# Designing a minibinder against a DUF72 domain-containing protein

The target is a DUF72 domain-containing protein from Acidobacteriota.

Target sequence: MTIHIGTSGWAYPSWKPEFYPPKLAAKKFLEYYAAQLNSVEVNYTFRQLPSEKMLSGWMAATGPGFTFSFKAPQRITHFARLKNCREALEQFYLALAPVIEAKRLGIVLFQLPPNFKANAELLEEFLSGAQRAPLRLAFEFRHESWFRDEIFDILKRHQAALSGAESDELESPDVLTASFRCYRLRKSDYSAADLDRLVTETKARARDGDVFLYFKHEEAPTGALNAVRLLRRVEED

Starting minibinder sequence: VDFLDLYNRLDDIQDDFEEALAKIKKKYPKDKKAFKREARKLLRKFKKRYIKAYQKHLESVAEELAKE

In silico complex, binder last:
């Protein structure tokens, strides 16, 4: 069972000097990031599909154990709101093919808008078209109406994960619906006690399958530094 | 220079804005006037963040061109 820890994105000059060395060139950021962390959630894909050249460069800058998770395009989650998404999904998955074929894909995250209320029939129809091996699909629901047994049963039938969202405003239930777990860690502050809790919980969760955890980006590198601390501690014997 | 850093910043700003807006909606679930008033204050605050993200991007583009 593998623990994958990172942040939302990496390409932030404002993380100097605490995370990136003061004179590190921007084109070296991913290589440096990948020496400290073993995964990243790519949010660029929310607005733009990546080119094959971009993906090849990202994979070349990172080791074979480094994984890339991708936020699904807003065209699917926000504009279409999961309706009639076959063409958009095919375009998205085709764009990700280099990472999928290289076995470097983490998860594909479908983050829904906060005002998107539960629709079980739509979710089932969407997953019937979206789920295919070897993809690991995760859903972040931001409206409480989704947190019910009917929805969890749909996720289980399709082997899709419920993404555990942790923020100052939202706490989603920790329900196992797939062979892996995904958490987005977005609180404004993580104390030493919070990190202790996360170490204990992450190790326990990793007994049952792979675990993916992504800290929020901020102008300060707080999330990246917390991710490094967490990764180091969960890898200790 | 591509748009990687800009789009990542815009995504983070949008996440934060949507989360803050949902908090305001929970506070004023039926008071449309109060909701609209607070949402406008929030938008003014986030407008500065959007402008700053584009400025940082343009500065990065200018810096890269200066190296040529």
């Amino acid at each position: 069972m593998t623990i994958h820890i990172g942040t939302s994105g990496w390409a932030y000059p404002s993380w100097k000097p605490e995370f990136y060395p003061p004179k590190l060139a921007a084109k070296k950021f991913l290589e440096y990031y990948a020496a400290q962390l073993n995964s990243v959630e790519v949010n660029y894909t929310f607005r733009q599909l990546p080119s094959e050249k971009m993906l090849s460069g990202w994979m070349a800058a990172t080791g074979p154990g480094f994984t890339f998770s991708f936020k699904a395009p807003q065209r699917i989650t926000h504009f279409a709101r999961l309706k009639n998404c076959r063409e958009a999904l095919e375009q998205f998955y085709l764009a990700l093919a280099p990472v999928i074929e290289a076995k470097r894909l983490g998860i594909v995250l479908f983050q829904l808008p906060p005002n998107f209320k539960a629709n079980a029939e739509l979710l089932e129809e969407f997953l019937s078209g979206a789920q295919r091996a070897p993809l690991r699909l995760a859903f972040e629901f931001r409206h409480e109406s989704w947190f019910r047994d009917e929805i969890f049963d749909i996720l289980k039938r399709h082997q899709a994960a419920l993404s555990g969202a942790e923020s100052d405003e939202l706490e989603s239930p920790d329900v196992l619906t797939a062979s892996f777990r995904c958490y987005r860690l977005r609180k404004s502050d993580y104390s030493a006690a919070d990190l202790d809790r996360l170490v204990t919980e992450t190790k326990a969760r990793a007994r049952d399958g792979d675990v993916f955890l992504y800290f929020k980006h901020e102008e300060a590198p707080t999330g990246a530094l917390n991710a490094v601390r967490l990764l180091r501690r969960v890898e200790e014997d | 220079v591509d748009f990687l850093d800009l789009y990542n910043r815009l995504d983070d700003i949008q996440d934060d804005f949507e989360e803050a807006l949902a908090k305001i909606k929970k506070k004023y679930p039926k008071d449309k006037k109060a909701f609209k008033r607070e949402a406008r204050k929030l938008l003014r605050k986030f407008k500065k963040r959007y402008i700053k993200a584009y400025q940082k991007h343009l500065e990065s583009v200018a810096e890269e061109l200066a190296k040529e």

All structures and binding effects described here are computed predictions, not experimental measurements.

## 1. Variant Y7V

Problem: What does Y7V, in the binder's first helix, do to affinity for the target?

Solution: It reduces predicted affinity, so the starting design remains the baseline. Binder Tyr7 lies against target Tyr44, Arg47 and Gln48. The variant cannot be placed reliably on the target, but valine is probably too short to cover that surface.

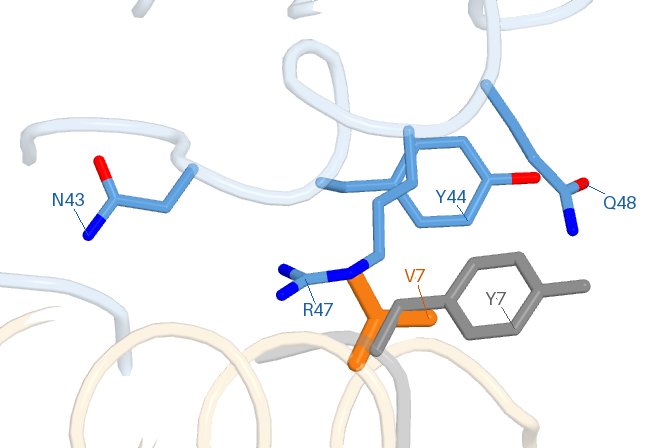
Y7V, with the old side chain in gray, the new one in orange, and target Asn43, Tyr44, Arg47 and Gln48 in blue. Each close-up shows one of several predicted models, with close polar atoms joined by dashes; the text goes by what most predictions agree on, which may be fewer bonds.

## 2. Variant D16G/E18G

Problem: Briefly, how does D16G/E18G affect binding?

Solution: It impairs predicted binding. In the baseline, binder Asp16 forms a salt bridge with target Lys216, while binder Glu18 pairs with target Arg142 and rests against Pro114. The variant's contacts are uncertain. Glycine removes both charges and may loosen the first helix, but the effects of the two mutations cannot be separated.

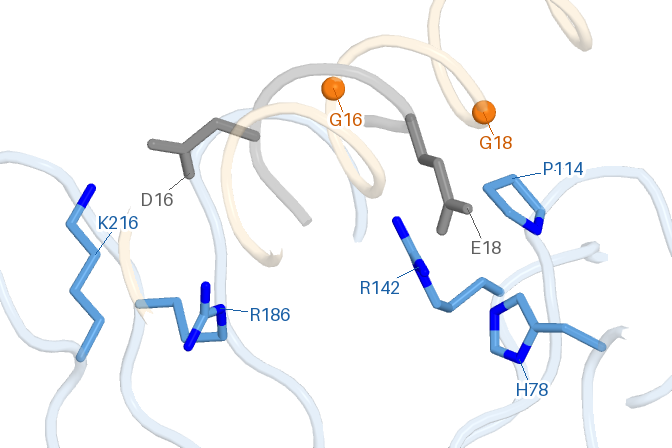
D16G/E18G with target His78, Pro114, Arg142, Arg186 and Lys216.

## 3. Variant K23Q

Problem: What's the binding verdict on K23Q, farther along the first helix?

Solution: Indifferent: no real change is predicted, and the baseline stays. Binder Gln23 still touches target Glu169 but lacks lysine's salt bridge to it. Elsewhere, binder Lys26 loses its bridge to target Glu144, and binder Ala22 meets target Pro114. These charge pairs may contribute little, or the new contact may offset their loss.

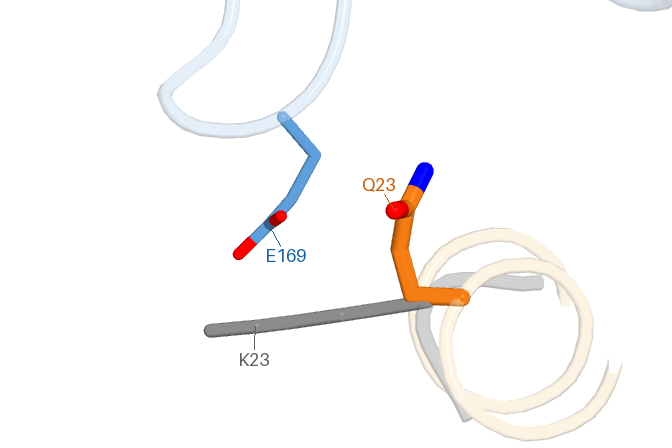
K23Q with target Glu169.

## 4. Variant Y7F

Problem: What happens to affinity with Y7F?

Solution: Predicted affinity stays about the same, and the mutation is not kept. Phenylalanine retains the ring that binder Tyr7 sets against target Tyr44, Arg47 and Gln48. Its own placement is uncertain, but the contrast with valine suggests that the ring matters more than the hydroxyl.

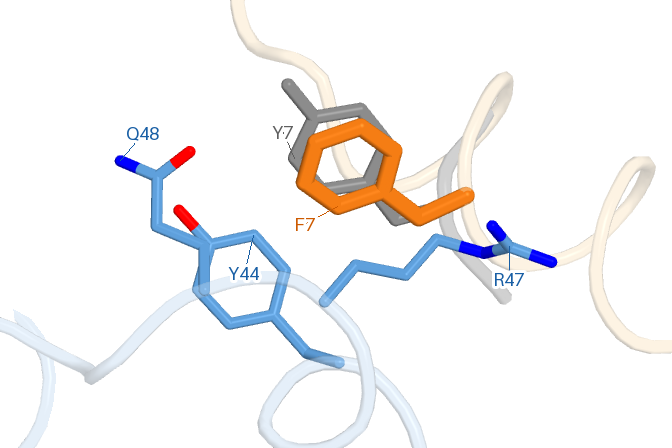
Y7F with target Tyr44, Arg47 and Gln48.

## 5. Variant L4F/D15F

Problem: In short, what does L4F/D15F, in the first helix, mean for binding?

Solution: It has no clear predicted effect, so the baseline holds. Binder Leu4 sits against target Trp10, Ala11, Tyr44 and Trp58. Binder Asp15 forms salt bridges with target Lys71, Arg142 and Arg186 and a hydrogen bond with Gln111. Losing that acid looks costly, so the old contacts do not explain the result, and the new ones cannot be assigned.

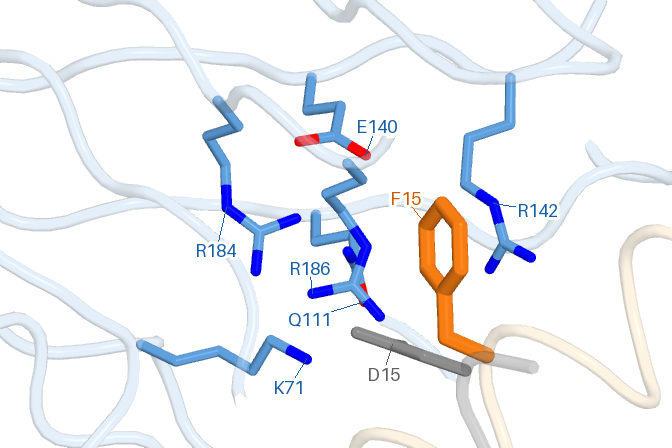
D15F with target Lys71, Gln111, Glu140, Arg142, Arg184 and Arg186.

## 6. Variant L10W

Problem: What's the verdict on L10W, also in the first helix?

Solution: Neutral: modelled binding hardly changes, and leucine stays. Binder Leu10 leans on target Arg47 and hydrogen-bonds to it through the backbone. Tryptophan could plausibly lie along the same arginine, though no dependable structure confirms this.

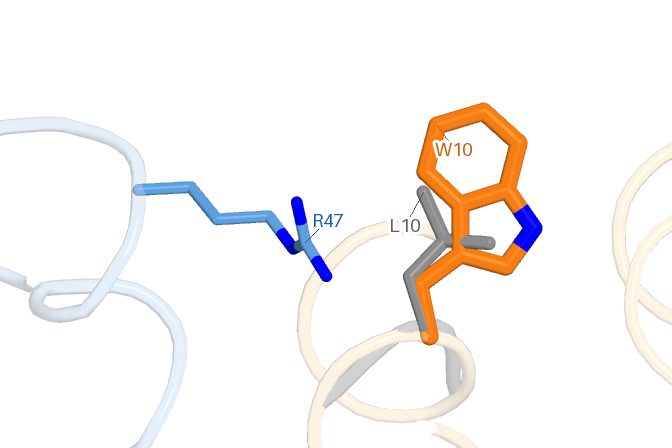
L10W with target Arg47.

## 7. Variant F3Y

Problem: What does F3Y, in the loop before the first helix, do to affinity?

Solution: It leaves predicted affinity essentially alone and is not carried forward. Binder Phe3 only grazes target Tyr44, and its replacement makes no lasting contact. The added hydroxyl seems to find no partner.

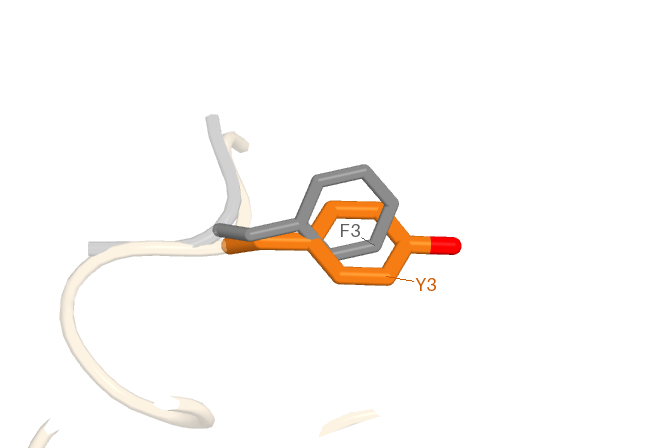
F3Y, with no target residue close enough to be drawn.

## 8. Variant E18R

Problem: Briefly, how does binding respond to E18R?

Solution: Predicted binding is impaired. Binder Glu18 lies against target Pro114 and pairs with Arg142. Arginine would replace that attraction with repulsion, a likely cause, although the variant's bound arrangement is unresolved. Together with D16G/E18G, this suggests that position 18 benefits from an acid.

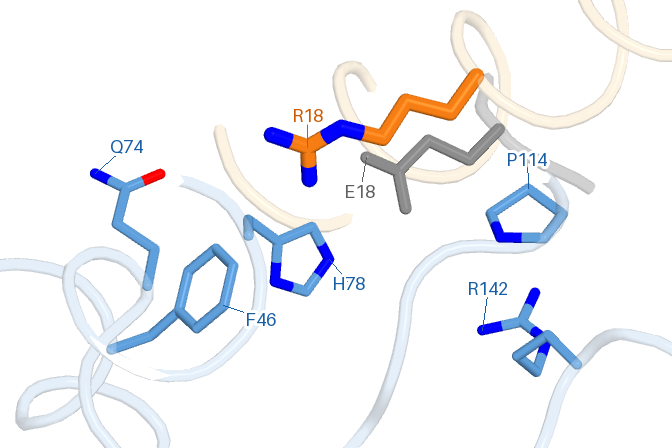
E18R with target Phe46, Gln74, His78, Pro114 and Arg142.

## 9. Variant L10N

Problem: What's the binding verdict on L10N?

Solution: Unfavorable: weaker binding is predicted. The variant yields no trustworthy complex, but small, polar asparagine probably covers target Arg47 less well than binder Leu10 does, and it is a poorer helix former. Either reason fits the tolerance for tryptophan here.

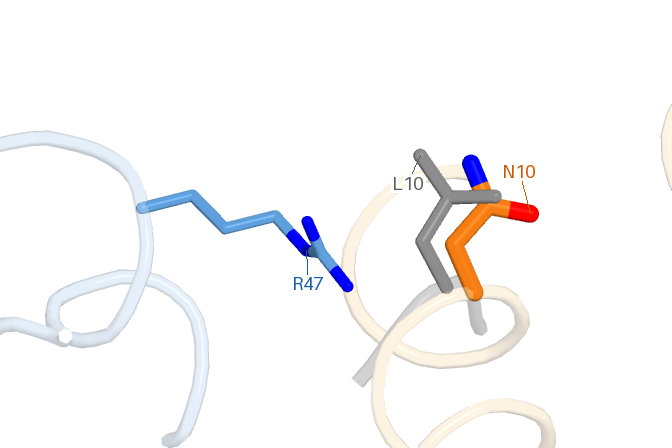
L10N with target Arg47.

## 10. Variant N8D/E19N

Problem: What does N8D/E19N, in the first helix, do to affinity?

Solution: It leaves computed affinity about where it is, and neither mutation is kept. Binder Asn8 touches target Tyr12 and hydrogen-bonds to the backbone of Tyr44. Binder Glu19 hydrogen-bonds to target Ser167 and lies beside Glu169. The polar replacements might serve similarly, but their contacts are unknown.

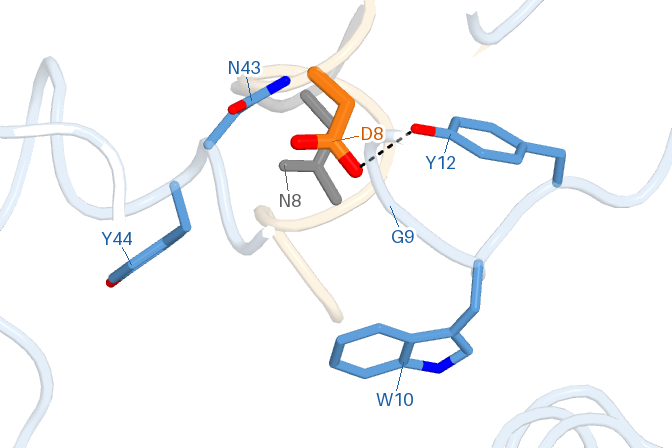
N8D with target Gly9, Trp10, Tyr12, Asn43 and Tyr44.

## 11. Variant N8F/R9H

Problem: How does N8F/R9H affect binding?

Solution: There is no real predicted effect, and the baseline stands. Binder Phe8 spreads over target Gly9, Trp10, Ala11, Tyr12, Asn43 and Tyr44 but lacks asparagine's hydrogen bond. Binder His9 touches target Tyr12, whereas the original arginine pairs with Glu219.

Elsewhere, binder Tyr7 and Glu18 gain hydrogen bonds to target Gln48 and His78, respectively, while binder Asp15 loses its bridge to target Lys71. The gains and losses may cancel.

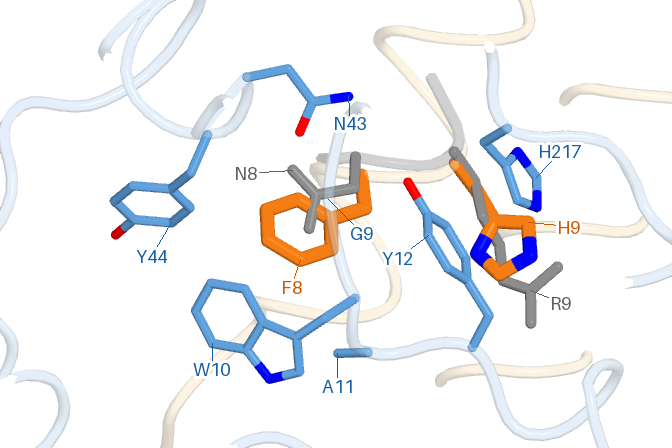
N8F/R9H with target Gly9, Trp10, Ala11, Tyr12, Asn43, Tyr44 and His217.

## 12. Variant K25M

Problem: What's the verdict on K25M, late in the first helix?

Solution: Favorable: stronger binding is predicted, and this variant becomes the baseline. Binder Lys25 has no stable contact, whereas Met25 settles against target Pro114 and Asn115. A flexible, nonpolar side chain suits a proline ring and probably extends the interface.

Binder Glu18 also gains a hydrogen bond to target His78, and binder Glu19 meets target Leu170. One possible cost is that binder Asp15 now lies near the like-charged target Glu140.

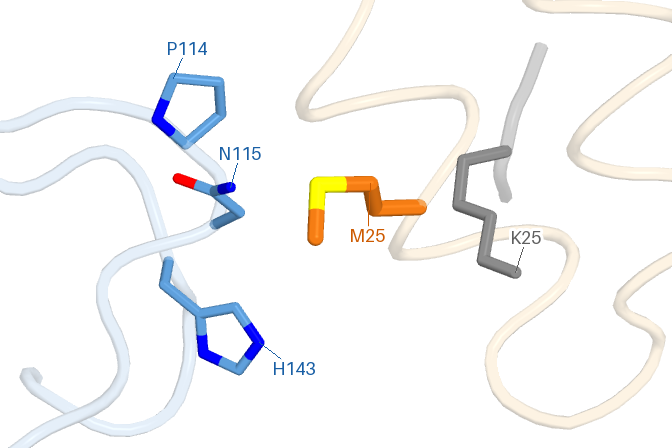
K25M with target Pro114, Asn115 and His143.

## 13. Variant N8Q

Problem: What does N8Q do to the affinity of the baseline carrying K25M?

Solution: It raises predicted affinity greatly and joins the baseline. Where binder Asn8 hydrogen-bonds to the backbone of target Tyr44, Gln8 reaches the backbone of target Trp10. It stays against target Tyr12 and also contacts Asn43, including through a backbone hydrogen bond. Binder Asp12 gains a hydrogen bond to that same asparagine, although binder Leu4 loses touch with target Trp58.

Glutamine's extra methylene probably positions the amide better. Aspartate is shorter and phenylalanine has no amide, which fits their neutral results, though each comes with a second mutation.

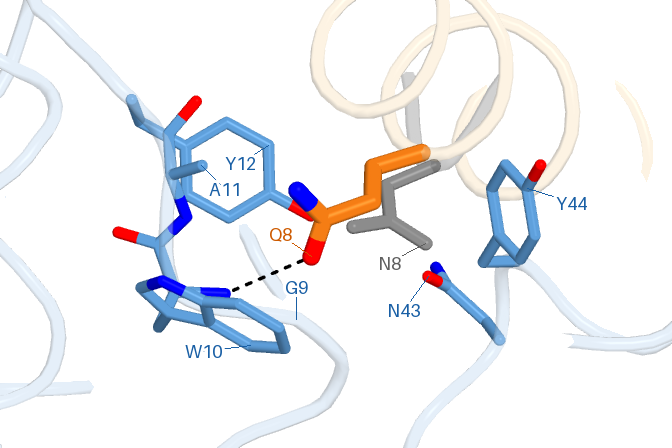
N8Q with target Gly9, Trp10, Ala11, Tyr12, Asn43 and Tyr44.

## 14. Variant L4T/D16R

Problem: Briefly, what does L4T/D16R mean for binding?

Solution: It severely impairs predicted binding, so the baseline remains K25M/N8Q. Binder Leu4 contacts target Trp10, Ala11 and Tyr44, of which threonine keeps only Trp10. Binder Arg16 pairs with target Glu218, replacing aspartate's bridges to Arg186 and Lys216. Next door, binder Asp15 loses its bridges to target Lys71 and Arg184.

Reduced nonpolar contact and a positive charge facing a basic patch could both contribute, and this variant does not distinguish them.

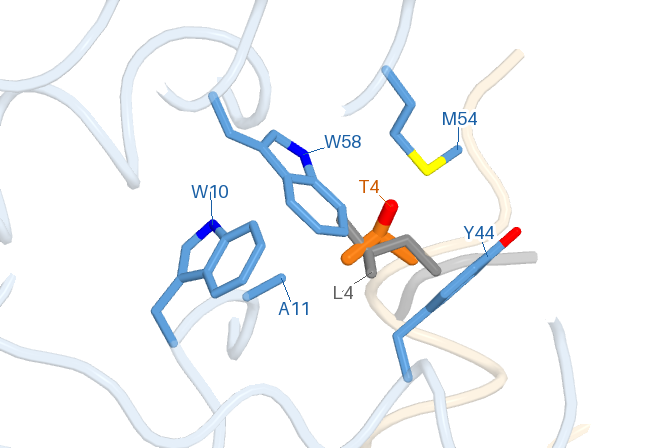
L4T with target Trp10, Ala11, Tyr44, Met54 and Trp58.

## 15. Variant F3K/D5E

Problem: What's the binding verdict on F3K/D5E, near the binder's N-terminus?

Solution: Favorable: modelled binding is stronger, and both mutations are kept. Binder Lys3, like phenylalanine before it, only brushes target Tyr44. In the first helix, binder Glu5 rests against target Ala11 and Pro13, which aspartate scarcely reaches. The added length may explain the gain, but neither mutation is tested alone.

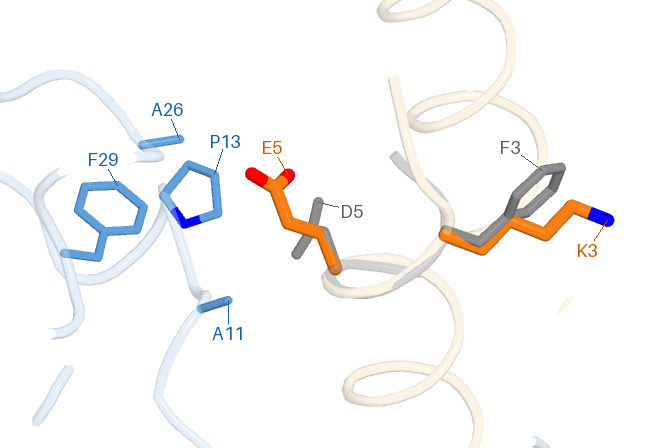
F3K/D5E with target Ala11, Pro13, Ala26 and Phe29.

## The final design

The best design carries F3K/D5E/N8Q/K25M. It is predicted to bind far better than the starting design, and its interface is modelled with confidence.

Final sequence: VDKLELYQRLDDIQDDFEEALAKIMKKYPKDKKAFKREARKLLRKFKKRYIKAYQKHLESVAEELAKE

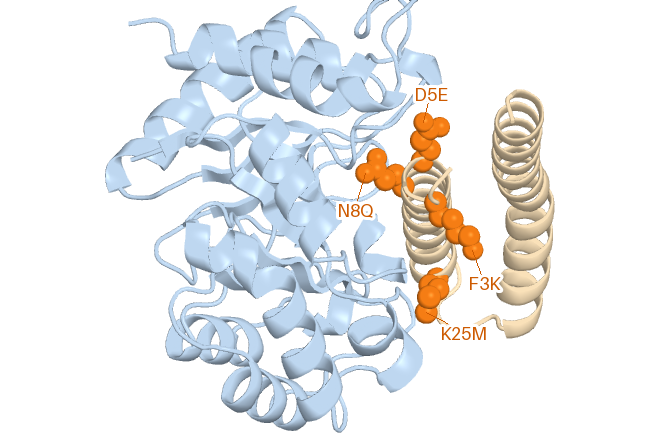
The final complex, with the target in pale blue, the binder in pale orange, and side chains that differ from the start as orange spheres.

## What this target wants from a binder

The predictions favor a helix with an acidic middle. Binder Asp11, Asp15, Asp16, Glu18 and Glu19 face a basic patch made of target Lys71, Arg142, Arg184, Arg186 and Lys216. The case for an acid is clearest at position 18, while the neutral L4F/D15F result leaves the need for Asp15 uncertain.

At binder position 8, they strongly favor glutamine, which in the final model hydrogen-bonds to the backbone of target Trp10 and Ala11. They also favor an aromatic ring at 7 and a sizeable nonpolar residue at 10, both beside target Arg47, and methionine at 25 against target Pro114. Leucine at 4 and glutamate at 5 appear suitable, though that evidence comes from paired mutations. Positions 3 and 23 seem more forgiving.

The predictions argue against valine at 7, asparagine at 10 and arginine at 18. They also disfavor paired glycines at 16 and 18 and, most strongly, threonine at 4 combined with arginine at 16.